Nanobody substitutions against a histidine phosphatase family protein

The target is a histidine phosphatase family protein from Actinomycetes, or possibly one domain of it.

Target sequence: MTTIFIARHGETVWHAENRYAGVSDITLTEHGLEQARALAAWAKDANLDAVYSSPLQRATTTAGAAAEAANVQLSVDARLMEIDWGQGEGLTRDEMAAAFPAAYESFVANPASSPLPGGESGQAAIERAMPALDEIVLRYPAGRVLVVGHSTLTRLVIATVTGMDLDRYRSTMPHVGNCTLTILRFSPTGTALLGFNLPTS

Starting nanobody, numbered sequentially: QVQLQESGGGLVQAGGSLRLSCAASGSIETIRMMGWYRQAPGKQREFVAISLRRATIYAGSVKGRFTISRDNAKNTVYLQMNSLEPEDTAVYYCNVIYLGRSYWGQGTQVTVSA

Computed backbone of the complex, before any changes:
Amino acid sequence: MTTIFIARHGETVWHAENRYAGVSDITLTEHGLEQARALAAWAKDANLDAVYSSPLQRATTTAGAAAEAANVQLSVDARLMEIDWGQGEGLTRDEMAAAFPAAYESFVANPASSPLPGGESGQAAIERAMPALDEIVLRYPAGRVLVVGHSTLTRLVIATVTGMDLDRYRSTMPHVGNCTLTILRFSPTGTALLGFNLPTS
Amino acid sequence: QVQLQESGGGLVQAGGSLRLSCAASGSIETIRMMGWYRQAPGKQREFVAISLRRATIYAGSVKGRFTISRDNAKNTVYLQMNSLEPEDTAVYYCNVIYLGRSYWGQGTQVTVSA
């Protein structure tokens, strides 16, 4: 059995304004760095075999601290990136509603199947993300692995492994805290959700 | 099935430049994610850069020295590598993510001498 801990990256410079960050490569705030250090303190004692990360700076900075503390290698995999929000990148919800009101209303109603203009569907994101997790399971069949990723991708992974309609991810799981843990256990008989949105301390 | 052909590797002195290319073939209409990884002897394969339709992302160790670009009409991704250092010595692998599957080239050797 493989245990995958998925941590959301630390707070970013767009967090205070609630601006959507998908493929936009923004950086952590000072508070985000403090959160990354707290995750690293957890990682030191977590008996991790590896740390994986999205290539986006907010994720690699958070993951780098944890990998160093756990004394394990950091692997970066582009399939672990956040949803590409397309024309929604860098916008607030109010700005989206003003800029493309019909598309925004469809997105709010069906956030996985009705992406923002030019954006990635939830299905496309899962089609790239789940194989990355499966490869980790194959490489570490009895291991403990930290994956530093993103809020929406994490909720889509949870929806997938639980059989939830992907369009329900936001209504069912409206919040994922920075540097909180989601715990998945992979086995030949299925995947267990052992925890969601757990603080490290 | 997507097939990838890398070219452009070779031997270069430190401070020099190389340009890698990778052409994707096989009934492909849209490739959203094209990029490069590298593997030095005895090391794990590591991320170098990826080109998305509207964004480019680089590993910190190559940022400012390497530039990824693409030609969508040719389904080809390029990696311009400037200011090369001995630490950049590796086999460079083209990577394409298409319809949820990851495709890899056979690799091209880059050797940077002191």

Every structure and effect on binding here is computed, not measured.

1. Q: Nanobody Gly100, in CDR3, grazes target Glu127, Arg128 and Pro131. What does Gly100→Leu do?
A: Computed binding goes down sharply, and no reliable pose emerges. Leucine may crowd this target helix or distort the loop. The starting design remains the template, the best design so far, against which each mutant is compared.

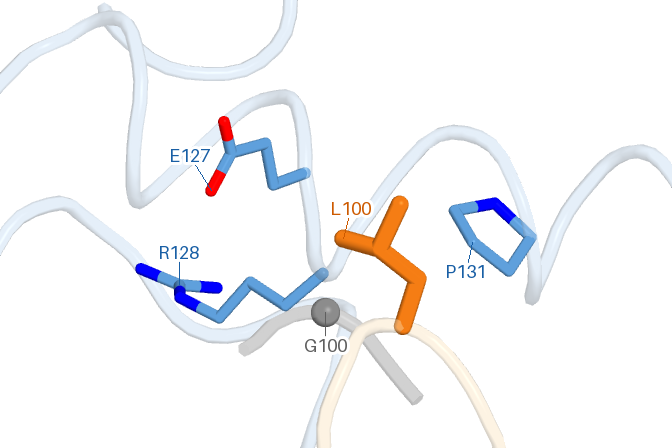
Gly100→Leu, with the old residue gray, the new one orange, and target Glu127, Arg128 and Pro131 blue. These views use one predicted model apiece and draw its polar contacts as dashes; the text follows the consensus of the predictions, so the two can differ.

2. Q: In CDR2, Ala55 contacts target Val23, and Ile57 target Asp25, Pro55 and Leu56. In CDR3, Ile97 meets target Arg79, and Gly100 skims the helix. How does Ala55→Ile + Ile57→Thr + Ile97→Leu + Gly100→Asn fare?
A: Predicted binding is greatly reduced. With no dependable pose, the cause cannot be traced to any one substitution.

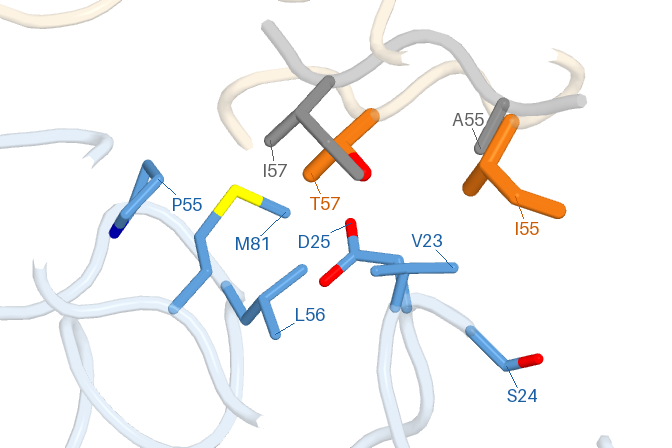
Ile57→Thr and Ala55→Ile near target Val23, Asp25, Pro55 and Leu56.

3. Q: Ser102 in CDR3 only just reaches target Arg79. What follows from Ser102→Gln?
A: The modelled interface improves, and this mutant becomes the template. Glutamine rests against that arginine, probably because its longer side chain spans the gap.

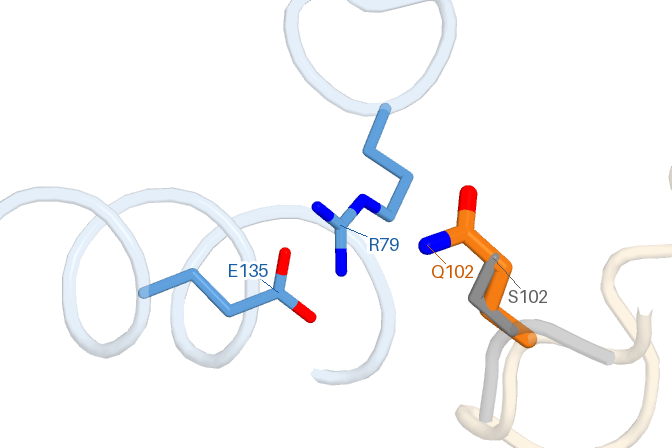
Ser102→Gln with target Arg79 and Glu135.

4. Q: Nanobody Gly100 now brushes target Glu127 and Pro131. What about Gly100→Pro?
A: Computed binding goes up, and proline is kept. It hardly contacts target Glu127, but neighboring nanobody Leu99 settles against target Ala124, Glu127 and Arg128. Framework Gln44 loses a hydrogen bond to target Arg139. Proline may stiffen CDR3 in a useful shape.

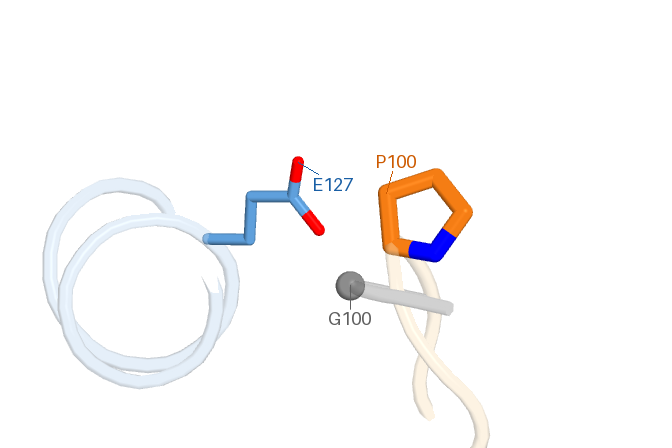
Gly100→Pro beside target Glu127.

5. Q: Arg54 in CDR2 lies against target Gly86, while nanobody Ile57 covers the target's Pro55 patch, Ile97 meets its Arg79 and Pro100 grazes its Glu127. What does Arg54→His + Ile57→Thr + Ile97→Leu + Pro100→Val do?
A: The modelled interface deteriorates badly, and the pose shifts. Histidine makes no stable contact and leucine only faint ones, although threonine hydrogen-bonds to the target's Pro55 backbone and valine meets the helix. Framework Tyr37 switches its hydrogen bond from the backbone of target Ala78 to Val76. The displacement may outweigh the local gains.

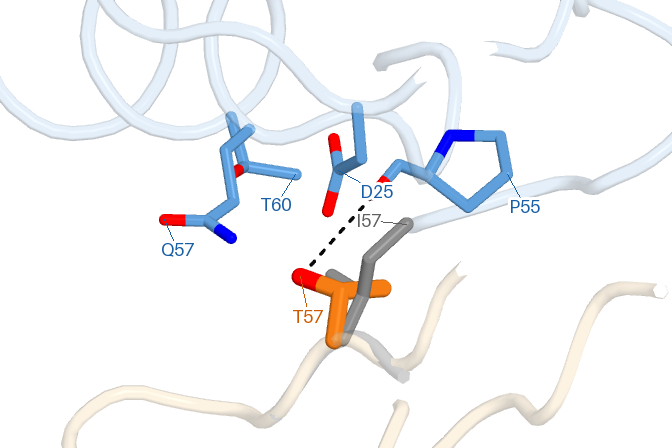
Ile57→Thr near target Asp25 and Pro55, with the old binder overlaid on the new pose.

6. Q: Arg32 in CDR1 forms a salt bridge with target Asp84, and Leu52 in CDR2 contacts target Val23 and Met81. Nanobody Arg54 and Ile97 meet target Gly86 and Arg79, respectively. How does Arg32→Val + Leu52→Ile + Arg54→Tyr + Ile97→Leu compare?
A: It is much less likely to bind, by the model. Positions 52 and 54 keep their partners, but the salt bridge disappears and position 97 trades target Arg79 for Arg128. Either change could contribute.

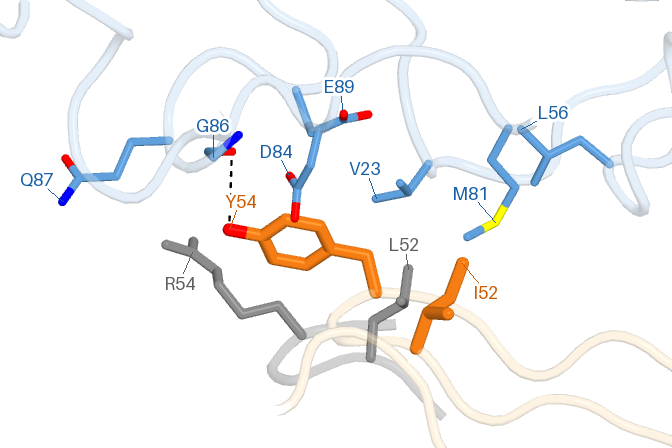
Arg54→Tyr and Leu52→Ile with target Val23, Met81 and Gly86.

7. Q: Met33 in CDR1 sits against target Ala78. What comes of Met33→Phe?
A: Predicted binding is essentially unchanged, so the template stays. The ring contacts target Met81 and Arg128 instead, and nanobody Arg32 picks up target Gly119 and Glu120. The exchange appears roughly even.

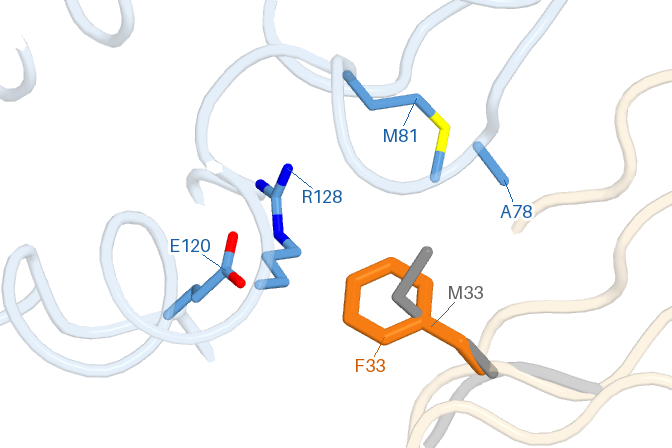
Met33→Phe among target Ala78, Met81, Glu120 and Arg128.

8. Q: Nanobody Ala55 touches target Val23. What is the effect of Ala55→Glu?
A: Computed binding holds level, and alanine stays. Glutamate keeps the same contact, perhaps leaving its charge in solvent.

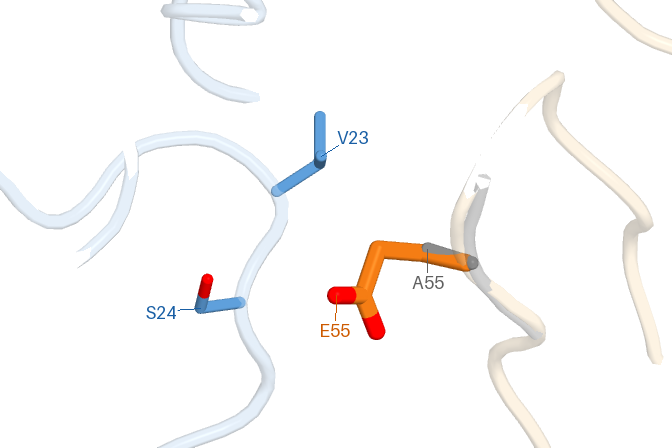
Ala55→Glu beside target Val23 and Ser24.

9. Q: Nanobody Arg54 and Ala55 contact target Gly86 and Val23, while Leu99 lies along the helix that Pro100 skims. What happens with Arg54→Phe + Ala55→Leu + Leu99→Lys + Pro100→Gln?
A: The set is computed to be strongly unfavorable. The new leucine retains target Val23 and glutamine meets target Glu127, but phenylalanine and lysine find no lasting partner. Lost packing may matter, though no substitution is isolated.

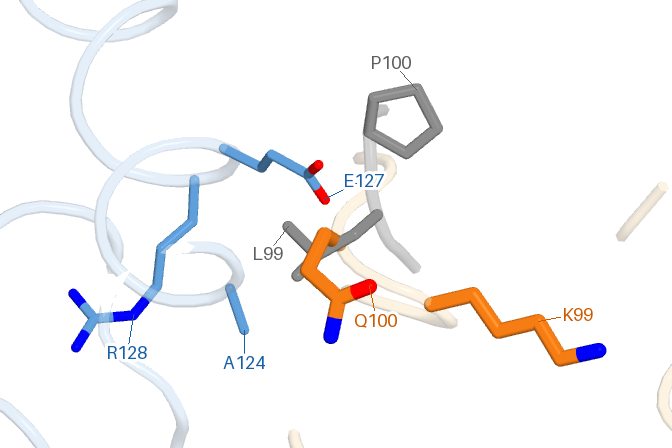
Leu99→Lys and Pro100→Gln with target Ala124, Glu127 and Arg128.

10. Q: Nanobody Met33 contacts target Ala78, which CDR2's Ile50 grazes. Nanobody Leu52 spans target Val23 and Met81, and Leu99 lines the helix. What happens with Met33→Phe + Ile50→Val + Leu52→Thr + Leu99→Gly?
A: Predicted binding is improved, and all four enter the template. Phenylalanine contacts target Met81, Glu120 and Arg128, valine meets Met81, threonine retains Val23, and glycine largely releases the helix. Nanobody Arg32 gains hydrogen bonds to the backbone of target Gly118 and Gly119, while framework Gln44 loses its bond to target Ser75. Since phenylalanine alone is neutral, smaller neighbors may help it fit.

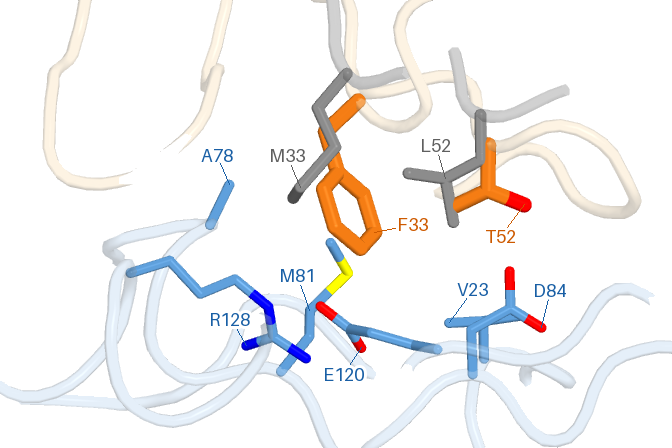
Met33→Phe and Leu52→Thr with target Val23, Met81, Glu120 and Arg128.

11. Q: Nanobody Ile57 rests on target Asp25, Pro55 and Leu56. How does Ile57→Lys fare?
A: Computed binding goes down steeply. Lysine forms a salt bridge with target Asp25 but leaves Leu56, and nanobody Val50 and Ala55 lose their hold on target Met81 and Val23. The charge pair apparently cannot replace nonpolar packing.

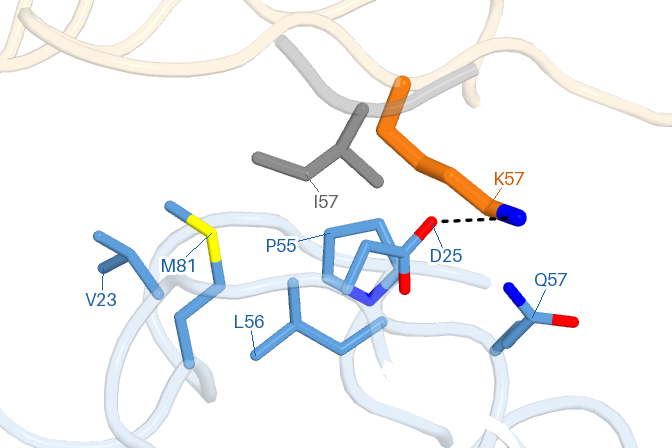
Ile57→Lys with target Asp25, Pro55 and Leu56.

12. Q: Nanobody Thr52 contacts target Val23. What does Thr52→Tyr do?
A: The modelled interface deteriorates. Tyrosine reaches target Met81 and Arg128 and hydrogen-bonds to Glu120, but nanobody Arg32 loses its links to target Asp84 and Gly118. The large ring may disturb its neighbors' fit.

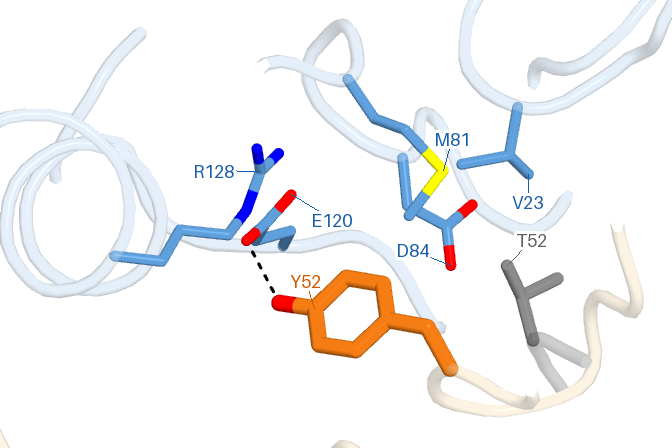
Thr52→Tyr among target Val23, Met81, Asp84, Glu120 and Arg128.

13. Q: Nanobody Arg32 pairs with target Asp84 and engages the target loop from Gly118 to Glu120. What about Arg32→Tyr?
A: Predicted binding is about the same, and arginine stays. Tyrosine has no persistent contact, but nanobody Phe33 and Val50 gain target Ala78, and framework Gln44 bonds to target Ser75 again, which may compensate.

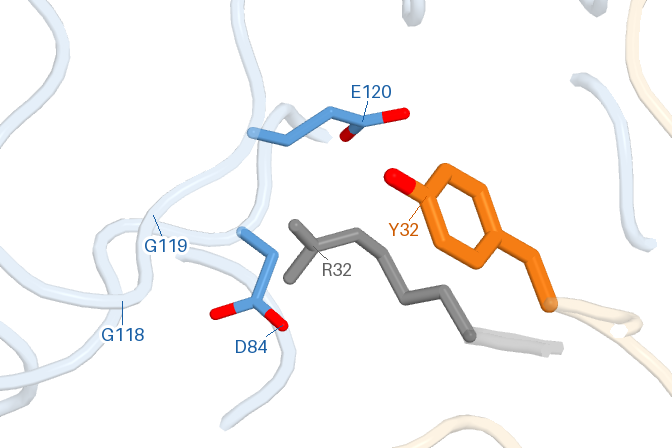
Arg32→Tyr with target Asp84, Gly118, Gly119 and Glu120.

14. Q: Nanobody Gly99 lightly touches target Glu127 and Arg128. What follows from Gly99→Ser?
A: It is computed to be neutral and is not kept. Serine contacts target Ala124 and hydrogen-bonds to Glu127, perhaps merely replacing bonds to water.

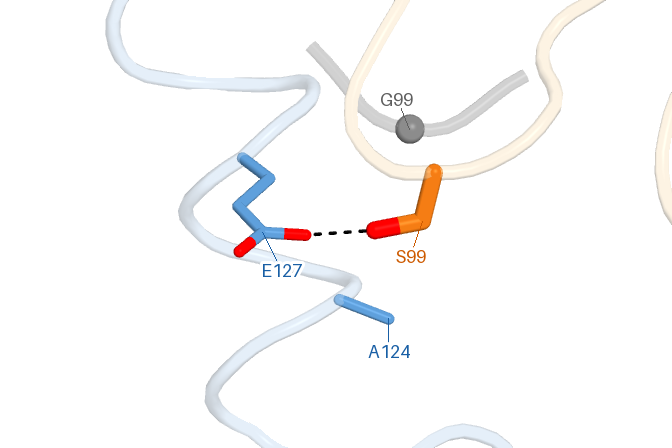
Gly99→Ser beside target Ala124 and Glu127.

15. Q: Nanobody Ile97 nestles among target Ala78, Arg79 and Arg128. How does Ile97→Val compare?
A: Computed binding scarcely moves, so isoleucine stays. Valine retains only target Arg79, and nanobody Arg32 loses its salt bridge. Nanobody Phe33 and Val50 take up target Ala78, possibly offsetting this.

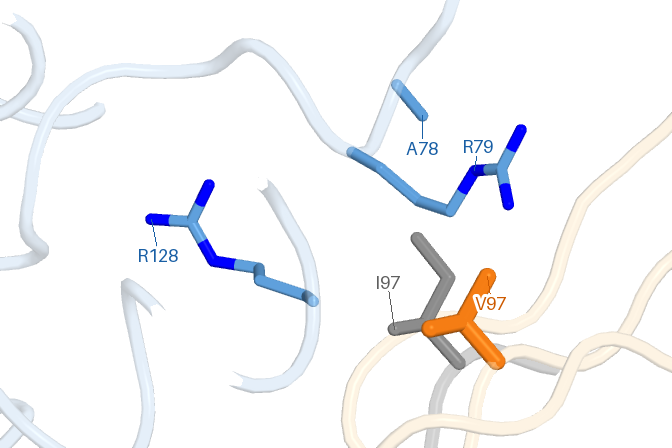
Ile97→Val with target Ala78, Arg79 and Arg128.

16. Q: Nanobody Ile57 still covers target Asp25, Pro55 and Leu56. What comes of Ile57→Leu?
A: This mutant is less likely to bind, by the model. Leucine keeps those partners and adds target Met81, so the contacts do not explain the decline.

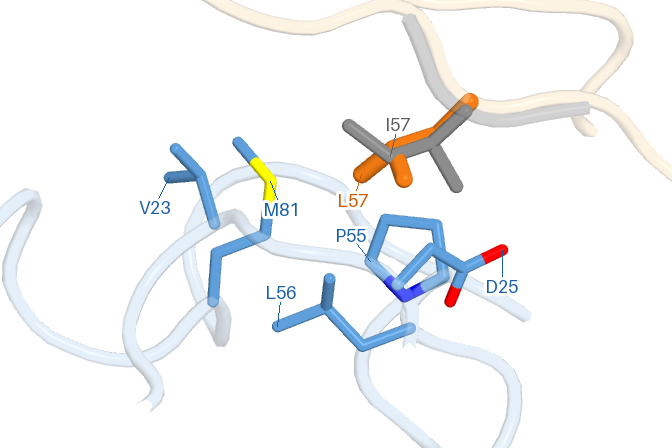
Ile57→Leu with target Asp25, Pro55, Leu56 and Met81.

17. Q: Nanobody Arg32 pairs with target Asp84, CDR2's Arg53 brushes target Gly118, its Ala55 meets target Val23, and Gly99 in CDR3 skims the helix. What does Arg32→Leu + Arg53→His + Ala55→Ser + Gly99→Leu do?
A: Predicted binding is roughly unchanged, and the template stands. Leu32 contacts target Arg128, histidine has no steady partner, serine hydrogen-bonds to the target's Val23 backbone, and Leu99 returns to the helix. These gains may balance the lost arginine contacts.

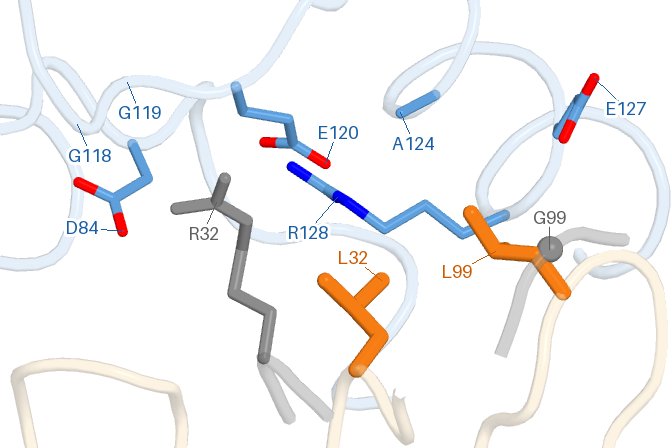
Arg32→Leu and Gly99→Leu with target Asp84, Ala124, Glu127 and Arg128.

18. Q: Nanobody Gln102 leans on target Arg79. What is the effect of Gln102→Asn?
A: The modelled interface is about as good, and glutamine stays. The shorter amide keeps the contact, so its reach seems sufficient.

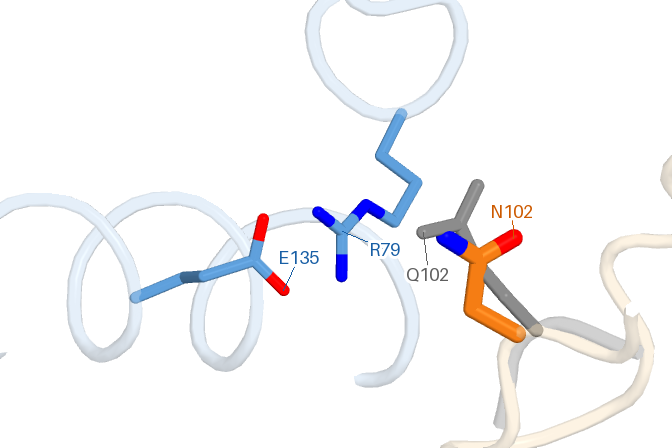
Gln102→Asn with target Arg79 and Glu135.

The best design is mutant 10, carrying Met33→Phe + Ile50→Val + Leu52→Thr + Leu99→Gly + Gly100→Pro + Ser102→Gln. Its predicted binding is greatly improved over the start.

Final sequence: QVQLQESGGGLVQAGGSLRLSCAASGSIETIRFMGWYRQAPGKQREFVAVSTRRATIYAGSVKGRFTISRDNAKNTVYLQMNSLEPEDTAVYYCNVIYGPRQYWGQGTQVTVSA

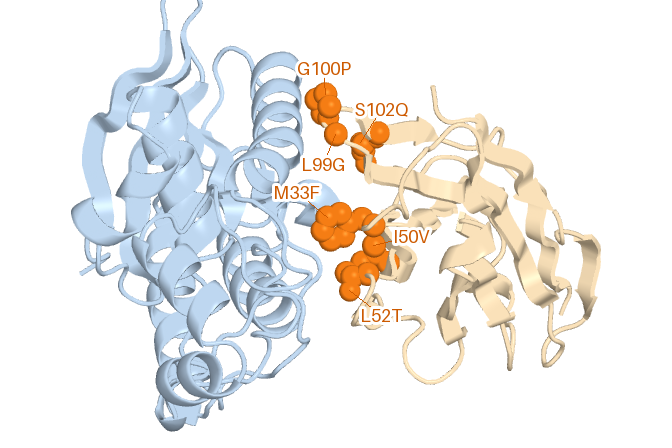
The final complex, with the target pale blue, the binder pale orange and side chains that differ from the start as orange spheres.

For this target, the predictions favor closely fitted packing. They prefer isoleucine at binder position 57, over target Asp25, Pro55 and Leu56. Around target Met81 and Val23 they favor binder Phe33 with small neighbors, Val50 and Thr52, a combination tested only together with Gly99. Target Arg79 suits isoleucine or valine at binder position 97 and an amide at 102, while proline is preferred at 100, probably for loop shape. Framework Tyr37 and Gln44 supply hydrogen bonds and Phe47 adds packing, though none is varied.

Binder Arg32 is replaceable despite its salt bridge, and positions 55 and 99 tolerate some variety. The predictions argue against lysine or leucine at 57, tyrosine at 52 and leucine at 100. Leucine at 97 is suspect, but appears only in combinations. An added salt bridge or hydrogen bond does not by itself raise predicted binding, so preserving the surrounding fit comes first.